# Designing a minibinder for a UVR domain-containing protein

A lone tyrosine on a strand is the only aromatic residue in this site on a UVR domain-containing protein from Candidatus Cloacimonadota. The rest is helices and loops bearing aliphatic, polar and charged side chains.

Target sequence, possibly a single domain: MNYILTLLEYPELNIPYPNLESNLSSPEKAYSQFSSPQEICEQQLKVQDGFLAVPMTDLQTIKEVKEELIQVINELAELEENCDYARADELRDIYEKLSKYLRDVYHKDYKIRHFTCEESKIKRRVVRAVNRALEEIEIIEPDLAKELRKSIEFGKTICYHQRRKIEVFGYWK

Starting binder, 66 residues: SEEYEEALRAMFARLLRLAELKEQGKIKNFPFTRKEIISAYLSRFGGKMSAEEFYEELRKRMEAAQ

Modelled complex:
């Protein structure tokens, strides 16, 4: 059970509980119906108006978009260095789409008013599994468990926060 | 953001040290294996390294965390 490791893979991301559970239980359920990160972004942009209408992409898709964005940034730098501005303009459009997708995903405020019965069961399973792992870590290294507990927020979604709240008292209040 | 990335790498190094102690029999109840921790680290950071370079990087961070 590796929910904590998954949270560390995607710091600062608000993850719906079903997305976290499905990522670990069914790797072949990835959105294979999309052929490219650009196509994925176009699909997500069309239905951006809240989680309830659109499955937020699985965590693998977010990872693939991040990797593609890094490649696009590197290629743009090369094209501009070589003065290939026509090619650079084509790639810049892709950059804007990928960048907007990631901004929207990382700034997504899930306005979940009610969980379905199934969503509540999923949340309960995830919260229980994370707490069990933290209890095991606490026996061995209490300071690590304390740090993880402070960094993991259990809300309507789950999030691992990287920021150091202790150094700036009240910054997080 | 480079500061936050380094802190995350240090967290993985701490977890990997604990998994190593579990394999040595020095602790009993650690919920993650070395393989799982390495897989998560590779997933987060490993896109531009060879597997050998990546294992060496993690090993160095494990030693530095001590």
């Amino acid at each position: 059970m590796n929910y904590i490791l998954t949270l560390l893979e995607y710091p600062e991301l608000n993850i719906p509980y079903p997305n976290l559970e499905s990522n670990l239980s069914s790797p072949e359920k990835a959105y294979s119906q999309f052929s490219s990160p650009q196509e994925i972004c176009e699909q997500q942009l069309k239905v951006q108006d809240g989680f309830l209408a659109v499955p937020m992409t699985d965590l693998q898709t977010i990872k693939e978009v991040k990797e593609e964005l890094i490649q696009v940034i590197n290629e743009l730098a090369e094209l501009e260095e070589n003065c290939d501005y026509a090619r650079a303009d084509e790639l810049r459009d892709i950059y804007e789409k990928l960048s907007k997708y990631l901004r929207d995903v990382y700034h997504k405020d899930y306005k979940i008013r009610h969980f379905t019965c199934e969503e509540s069961k999923i949340k309960r399973r995830v919260v229980r599994a994370v707490n069990r792992a933290l209890e095991e870590i606490e026996i061995i290294e209490p300071d690590l468990a304390k740090e993880l507990r402070k960094s993991i927020e259990f809300g309507k979604t789950i999030c691992y926060h990287q920021r150091r709240k202790i150094e700036v008292f009240g910054y997080w209040k | 953001s480079e500061e936050y990335e380094e802190a995350l790498r240090a967290m993985f190094a701490r977890l990997l040290r604990l998994a190593e102690l579990k394999e040595q029999g020095k602790i009993k109840n650690f919920p993650f294996t070395r393989k799982e921790i390495i897989s998560a680290y590779l997933s987060r950071f490993g896109g531009k390294m060879s597997a050998e370079e990546f294992y060496e990087e993690l090993r160095k961070r494990m030693e530095a965390a001590q």

Every structure and outcome here is a computational prediction, with nothing measured. All edits are to the binder, and the starting design is the first lead.

## Variant 1

Q: What follows from F to K at position 12 and P to A at position 31?

A: The variant scores far below the current lead. No reliable pose emerges, so only the old contacts are known: F12 rests on target L8, and loop residue P31 on target A133, E136 and I137. Lysine may bring charge into a nonpolar contact, while alanine may loosen the loop.

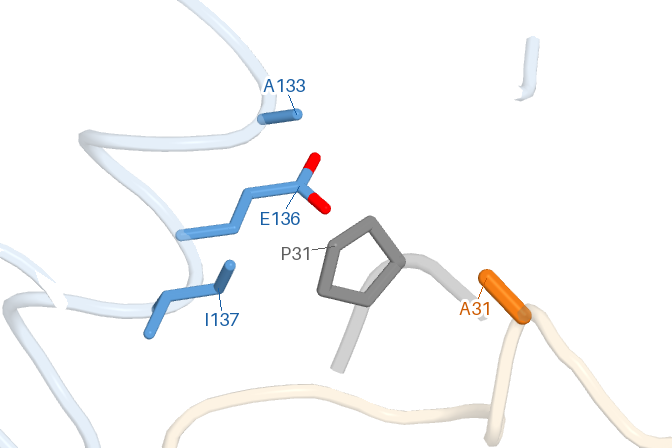
P to A at position 31, overlaid on the earlier pose near target A133, E136 and I137, with the old side chain gray, the new orange and target residues blue. In every panel, a dashed line is a polar contact in that particular model; the text goes by what most predictions agree on, which may be fewer bonds.

## Variant 2

Q: How do R to Y at position 14 and K to M at position 48 fare?

A: They rank lower, and the binder's placement is uncertain. R14, on the first helix, forms salt bridges with target E141 and E147 that neutral tyrosine cannot make. That seems the likelier cause, since loop residue K48 has no lasting target contact.

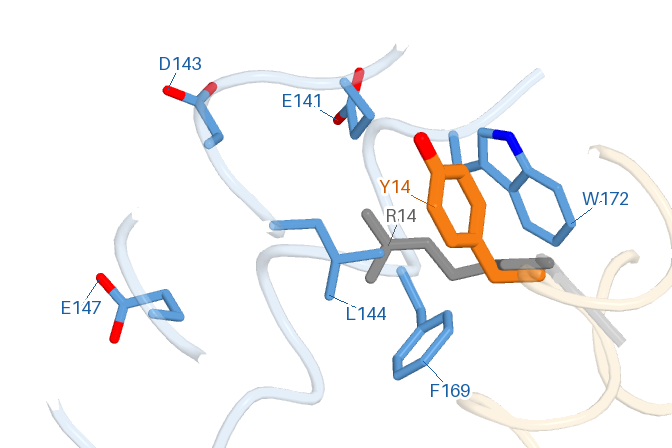
R to Y at position 14, near target E141, L144 and E147.

## Variant 3

Q: What about L to Q at position 15 with R to N at position 44?

A: The pair is predicted to be very harmful, leaving no dependable pose. L15 grazes target L5, L8 and L144, surroundings that probably suit glutamine poorly. On the second helix, a short asparagine may miss R44's partner, target E9.

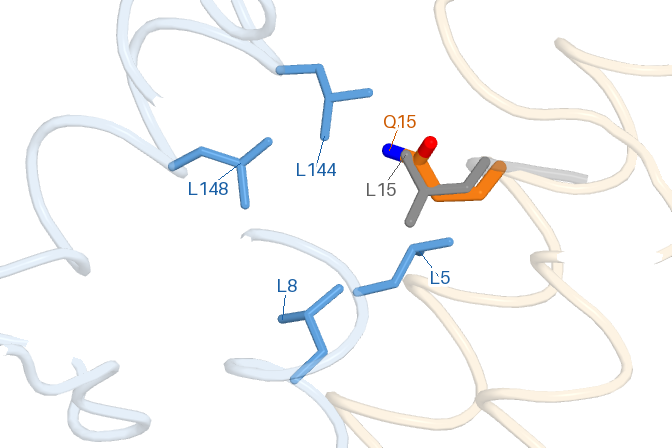
L to Q at position 15, overlaid on the earlier pose near target L5, L8 and L144.

## Variant 4

Q: What comes of F to L at position 32, R to Q at 44 and K to A at 48?

A: This variant scores below the current lead. Its docking is unresolved, but leucine may underfill the space F32 occupies against target I4, L5 and I137. Glutamine also removes the positive charge beside target E9, while K48 has no regular contact to lose.

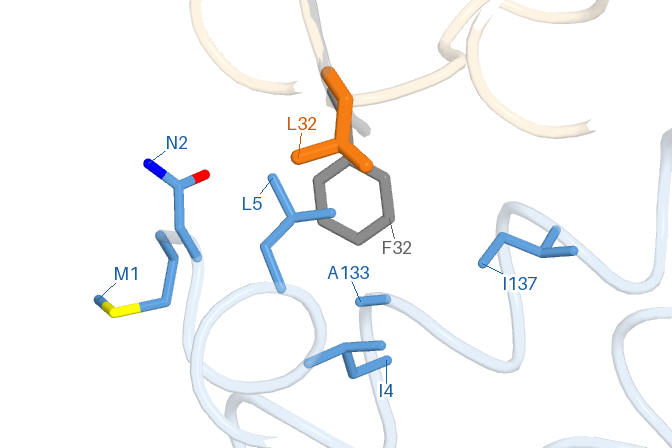
F to L at position 32, overlaid on the earlier pose near target I4, L5 and I137.

## Variant 5

Q: Where do Y to M at position 4, F to I at 12 and I to P at 27 leave the design?

A: It ranks much lower, with no trustworthy pose. Y4 lies against target Q162 and R163, with a backbone hydrogen bond to Q162; F12 meets target L8, and I27 target I140. Losing two aromatic rings or constraining the loop with proline could each contribute.

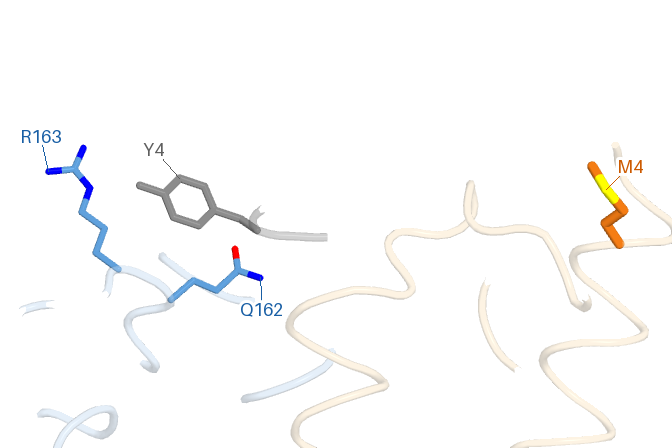
Y to M at position 4, overlaid on the earlier pose near target Q162 and R163.

## Variant 6

Q: What happens with L to F at position 8, F to K at 12 and R to K at 14?

A: The result scores far below the current lead, and its placement is unclear. Phenylalanine may crowd the spot where binder L8 meets target L8 and P11. Position 12 again gains a charge, and lysine may bridge target E141 and E147 less well than arginine.

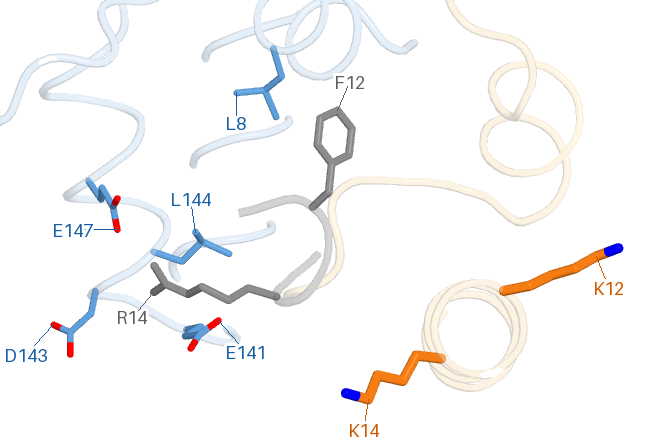
R to K at position 14 and F to K at 12, overlaid on the earlier pose near target L8, E141 and E147.

## Variant 7

Q: How does the binder take A to E at position 40 and R to E at position 44?

A: These edits are predicted to be strongly harmful. A40 brushes target L5 and E9, and R44 leans on E9. Two new acids could repel that glutamate, though there is no reliable pose to confirm it.

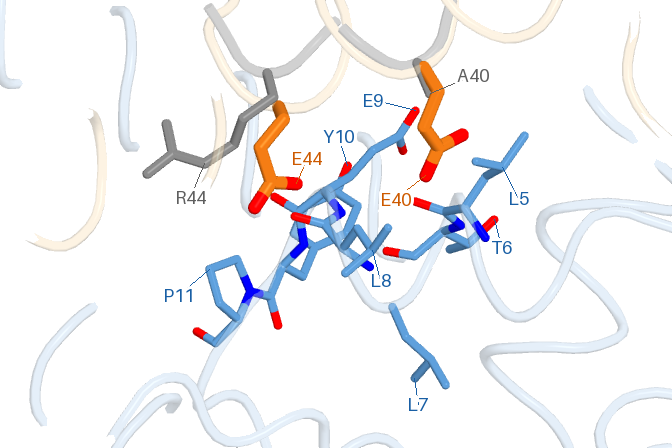
R to E at position 44 and A to E at 40, overlaid on the earlier pose near target L5 and E9.

## Variant 8

Q: What is the effect of I to M at position 27 and F to M at position 30?

A: The variant ranks lower, without a settled pose. Both loop residues cover target I140, and F30 also reaches I137. Methionine stays nonpolar, but its flexible chain may fit these isoleucines less snugly.

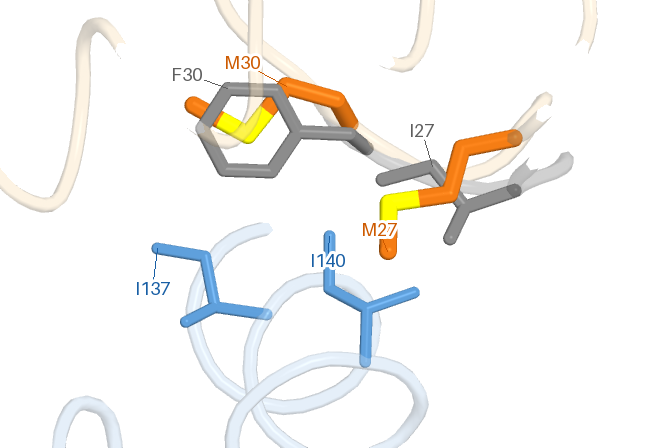
F to M at position 30 and I to M at 27, near target I137 and I140.

## Variant 9

Q: What follows from L to Q at position 8 and K to R at position 48?

A: The variant scores far above the current lead and replaces it. Binder L8 rested on target L8 and P11; Q8 instead hydrogen-bonds to target Y160 and lies against Y160 and Q162. Binder R44 gains a hydrogen bond to Q162, while M11 loses contact with target E147. Position 48 still has no lasting target contact, so the amide's fit to this polar edge is the likelier explanation.

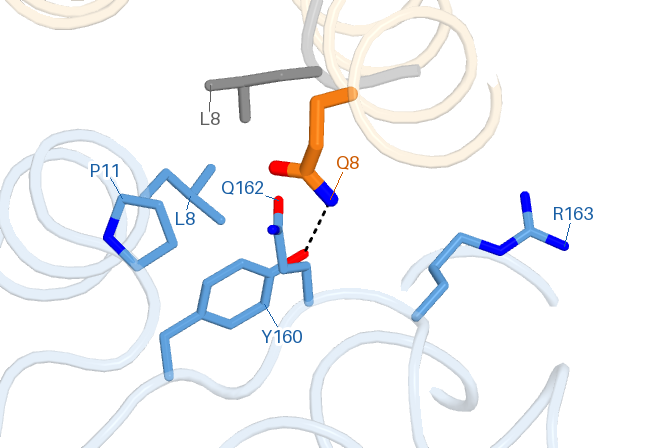
L to Q at position 8, near target L8, P11, Y160 and Q162.

## Variant 10

Q: How do I to Y at position 37 and R to E at position 61 fare?

A: They rank far lower, and the pose becomes uncertain. I37 sits on target L5, where tyrosine may be too bulky. R61, on the third helix, has no regular target contact, but reversing its charge could affect the binder's fold.

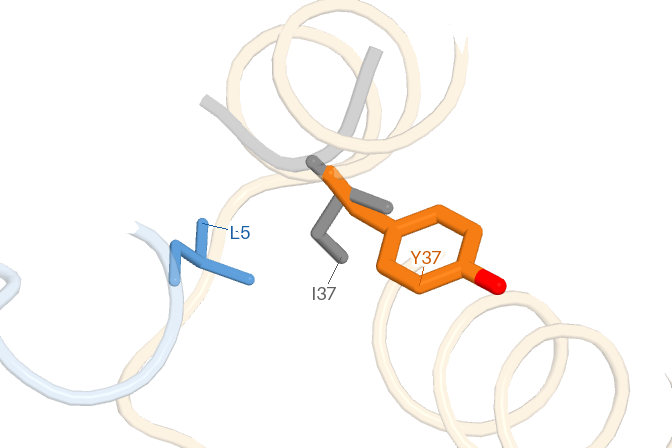
I to Y at position 37, near target L5.

## Variant 11

Q: What about F to L at position 12 with E to G at position 36?

A: This pair scores well below the current lead, with no dependable placement. Leucine offers target L8 less surface than F12 does. Glycine removes the side chain that hydrogen-bonds to target N2 and may destabilize the second helix.

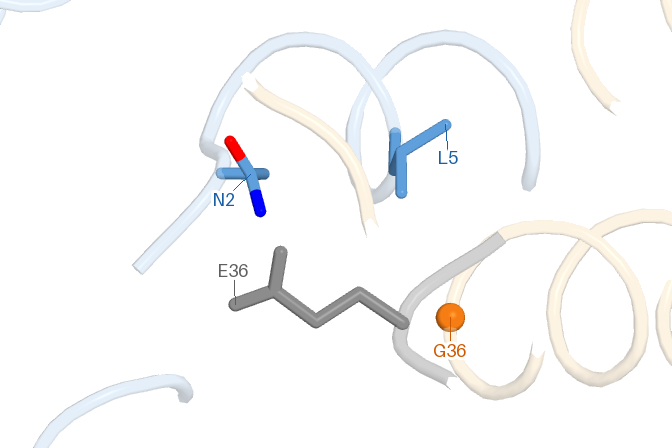
E to G at position 36, near target N2 and L5.

## Variant 12

Q: What comes of E to D at position 2 and N to K at position 29?

A: The edits are predicted to be helpful, and both carry forward. Position 2 makes no lasting target contact, and position 29 only grazes target E136 and I140, before and after. Lysine might complement E136's charge, but the contacts do not explain the gain.

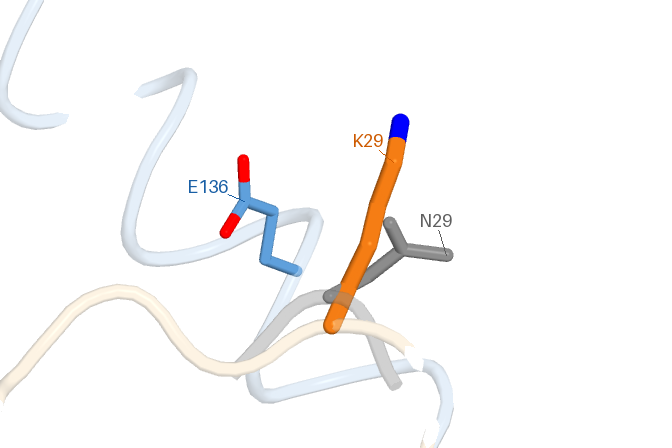
N to K at position 29, near target E136.

## Variant 13

Q: Where do L to W at position 15, F to L at 30 and I to L at 37 leave the design?

A: It ranks much lower and lacks a reliable pose. Tryptophan may overfill L15's place beside target L5, L8 and L144. The leucines also alter the shapes that F30 presents to target I140 and I37 to target L5.

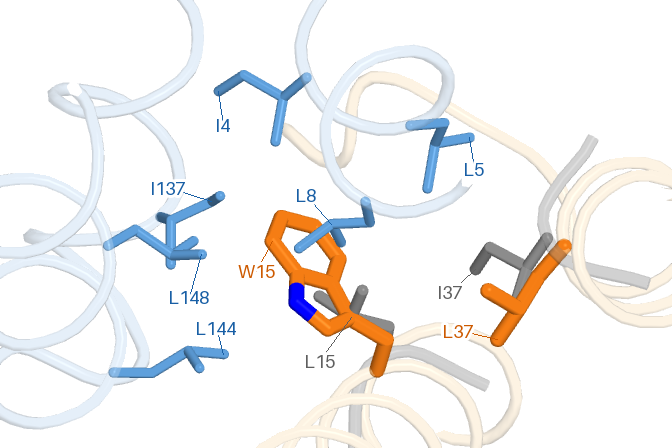
L to W at position 15 and I to L at 37, overlaid on the earlier pose near target L5, L8 and L144.

## Variant 14

Q: What happens with E to R at position 5 and F to E at position 12?

A: The combination is predicted to be very harmful, and its docking is unresolved. E5 only brushes target Q162, whereas F12 rests on target L8. Putting a carboxylate against that leucine is a plausible cause.

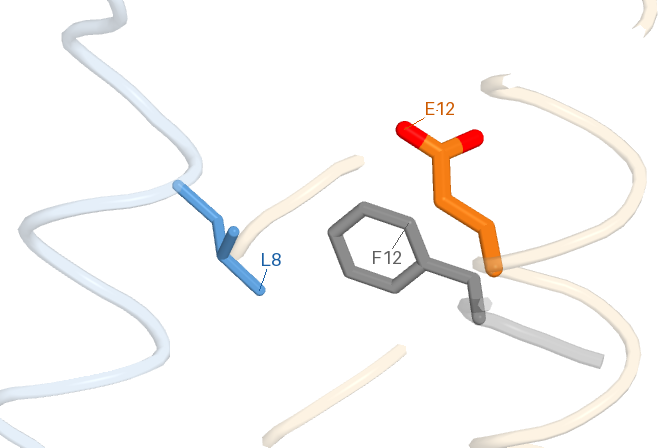
F to E at position 12, near target L8.

## Variant 15

Q: How does the binder take Y to R at position 4, E to D at 5 and F to A at 54?

A: This variant scores above the current lead and takes over. Like Y4, R4 lies against target Q162 and R163, but it trades I166 for R164, despite their like charges. Where E5 grazed target Q162, D5 hydrogen-bonds to it. Binder Q8 gains hydrogen bonds to target Q162 and the target L8 backbone, as R44 loses its own to both. Position 54 has no regular target contact either way. The rearranged bonds may help, but no single edit can be credited.

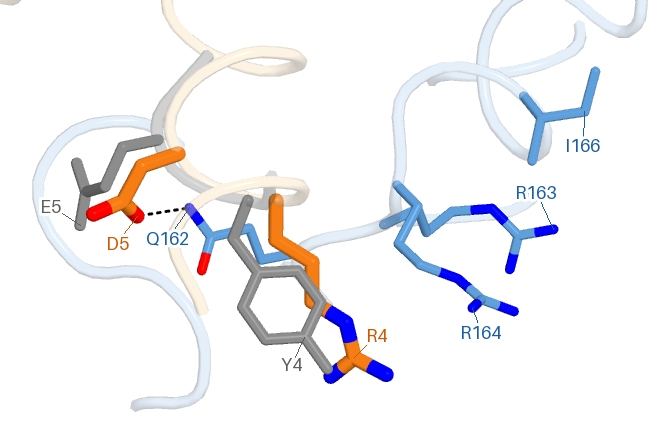
Y to R at position 4 and E to D at 5, near target Q162, R163, R164 and I166.

## Variant 16

Q: What is the effect of L to M at position 15, A to D at 40 and R to H at 44?

A: The variant ranks far lower. M15 rests on target L5 and L8, which L15 only grazed along with L144. D40 keeps A40's contact with target L5 but puts negative charge near target E9. H44 retains P11 and exchanges R44's packing on E9 for a hydrogen bond to its backbone. Binder S43 gains a hydrogen bond to target K63, and A7 loses target K165. Repulsion at E9, with arginine gone, may outweigh the new contacts.

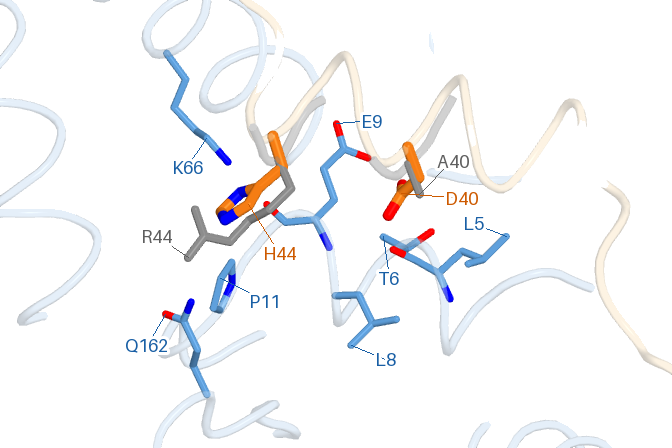
R to H at position 44 and A to D at 40, near target L5, E9 and P11.

## What the target wants

Variant 15 is the best design overall, ranking far above the start with a confidently predicted interface. It carries the edits of variants 9, 12 and 15.

Final sequence: SDERDEAQRAMFARLLRLAELKEQGKIKKFPFTRKEIISAYLSRFGGRMSAEEAYEELRKRMEAAQ

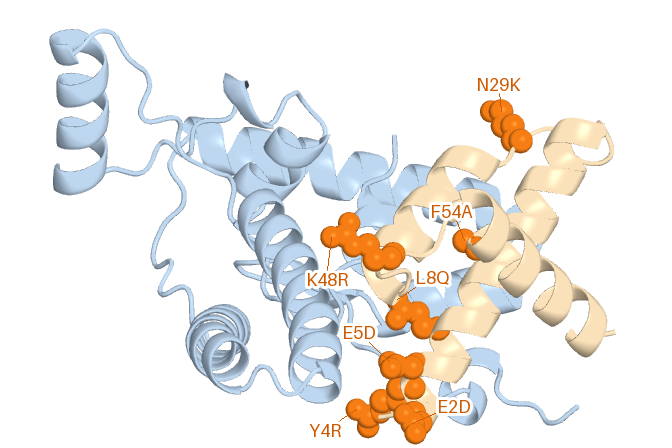
The final complex, with the target pale blue, the binder pale orange and side chains that differ from the start as orange spheres.

The predictions favor a nonpolar center: binder M11 and F12 on target L8, I37 on target L5, and loop residues I27, F30, P31 and F32 across target I4, L5, I137 and I140. At the edges they favor hydrogen-bonding side chains, Q8 and D5, toward target Q162, and arginines at 14 and 44 facing target E141 and E9. Position 40 seems best kept small and neutral.

They disfavor acids near target E9, extra bulk at 15 or 37, and replacing the phenylalanines at 12, 30 or 32. Because every variant combines edits, these preferences for individual positions remain inferences.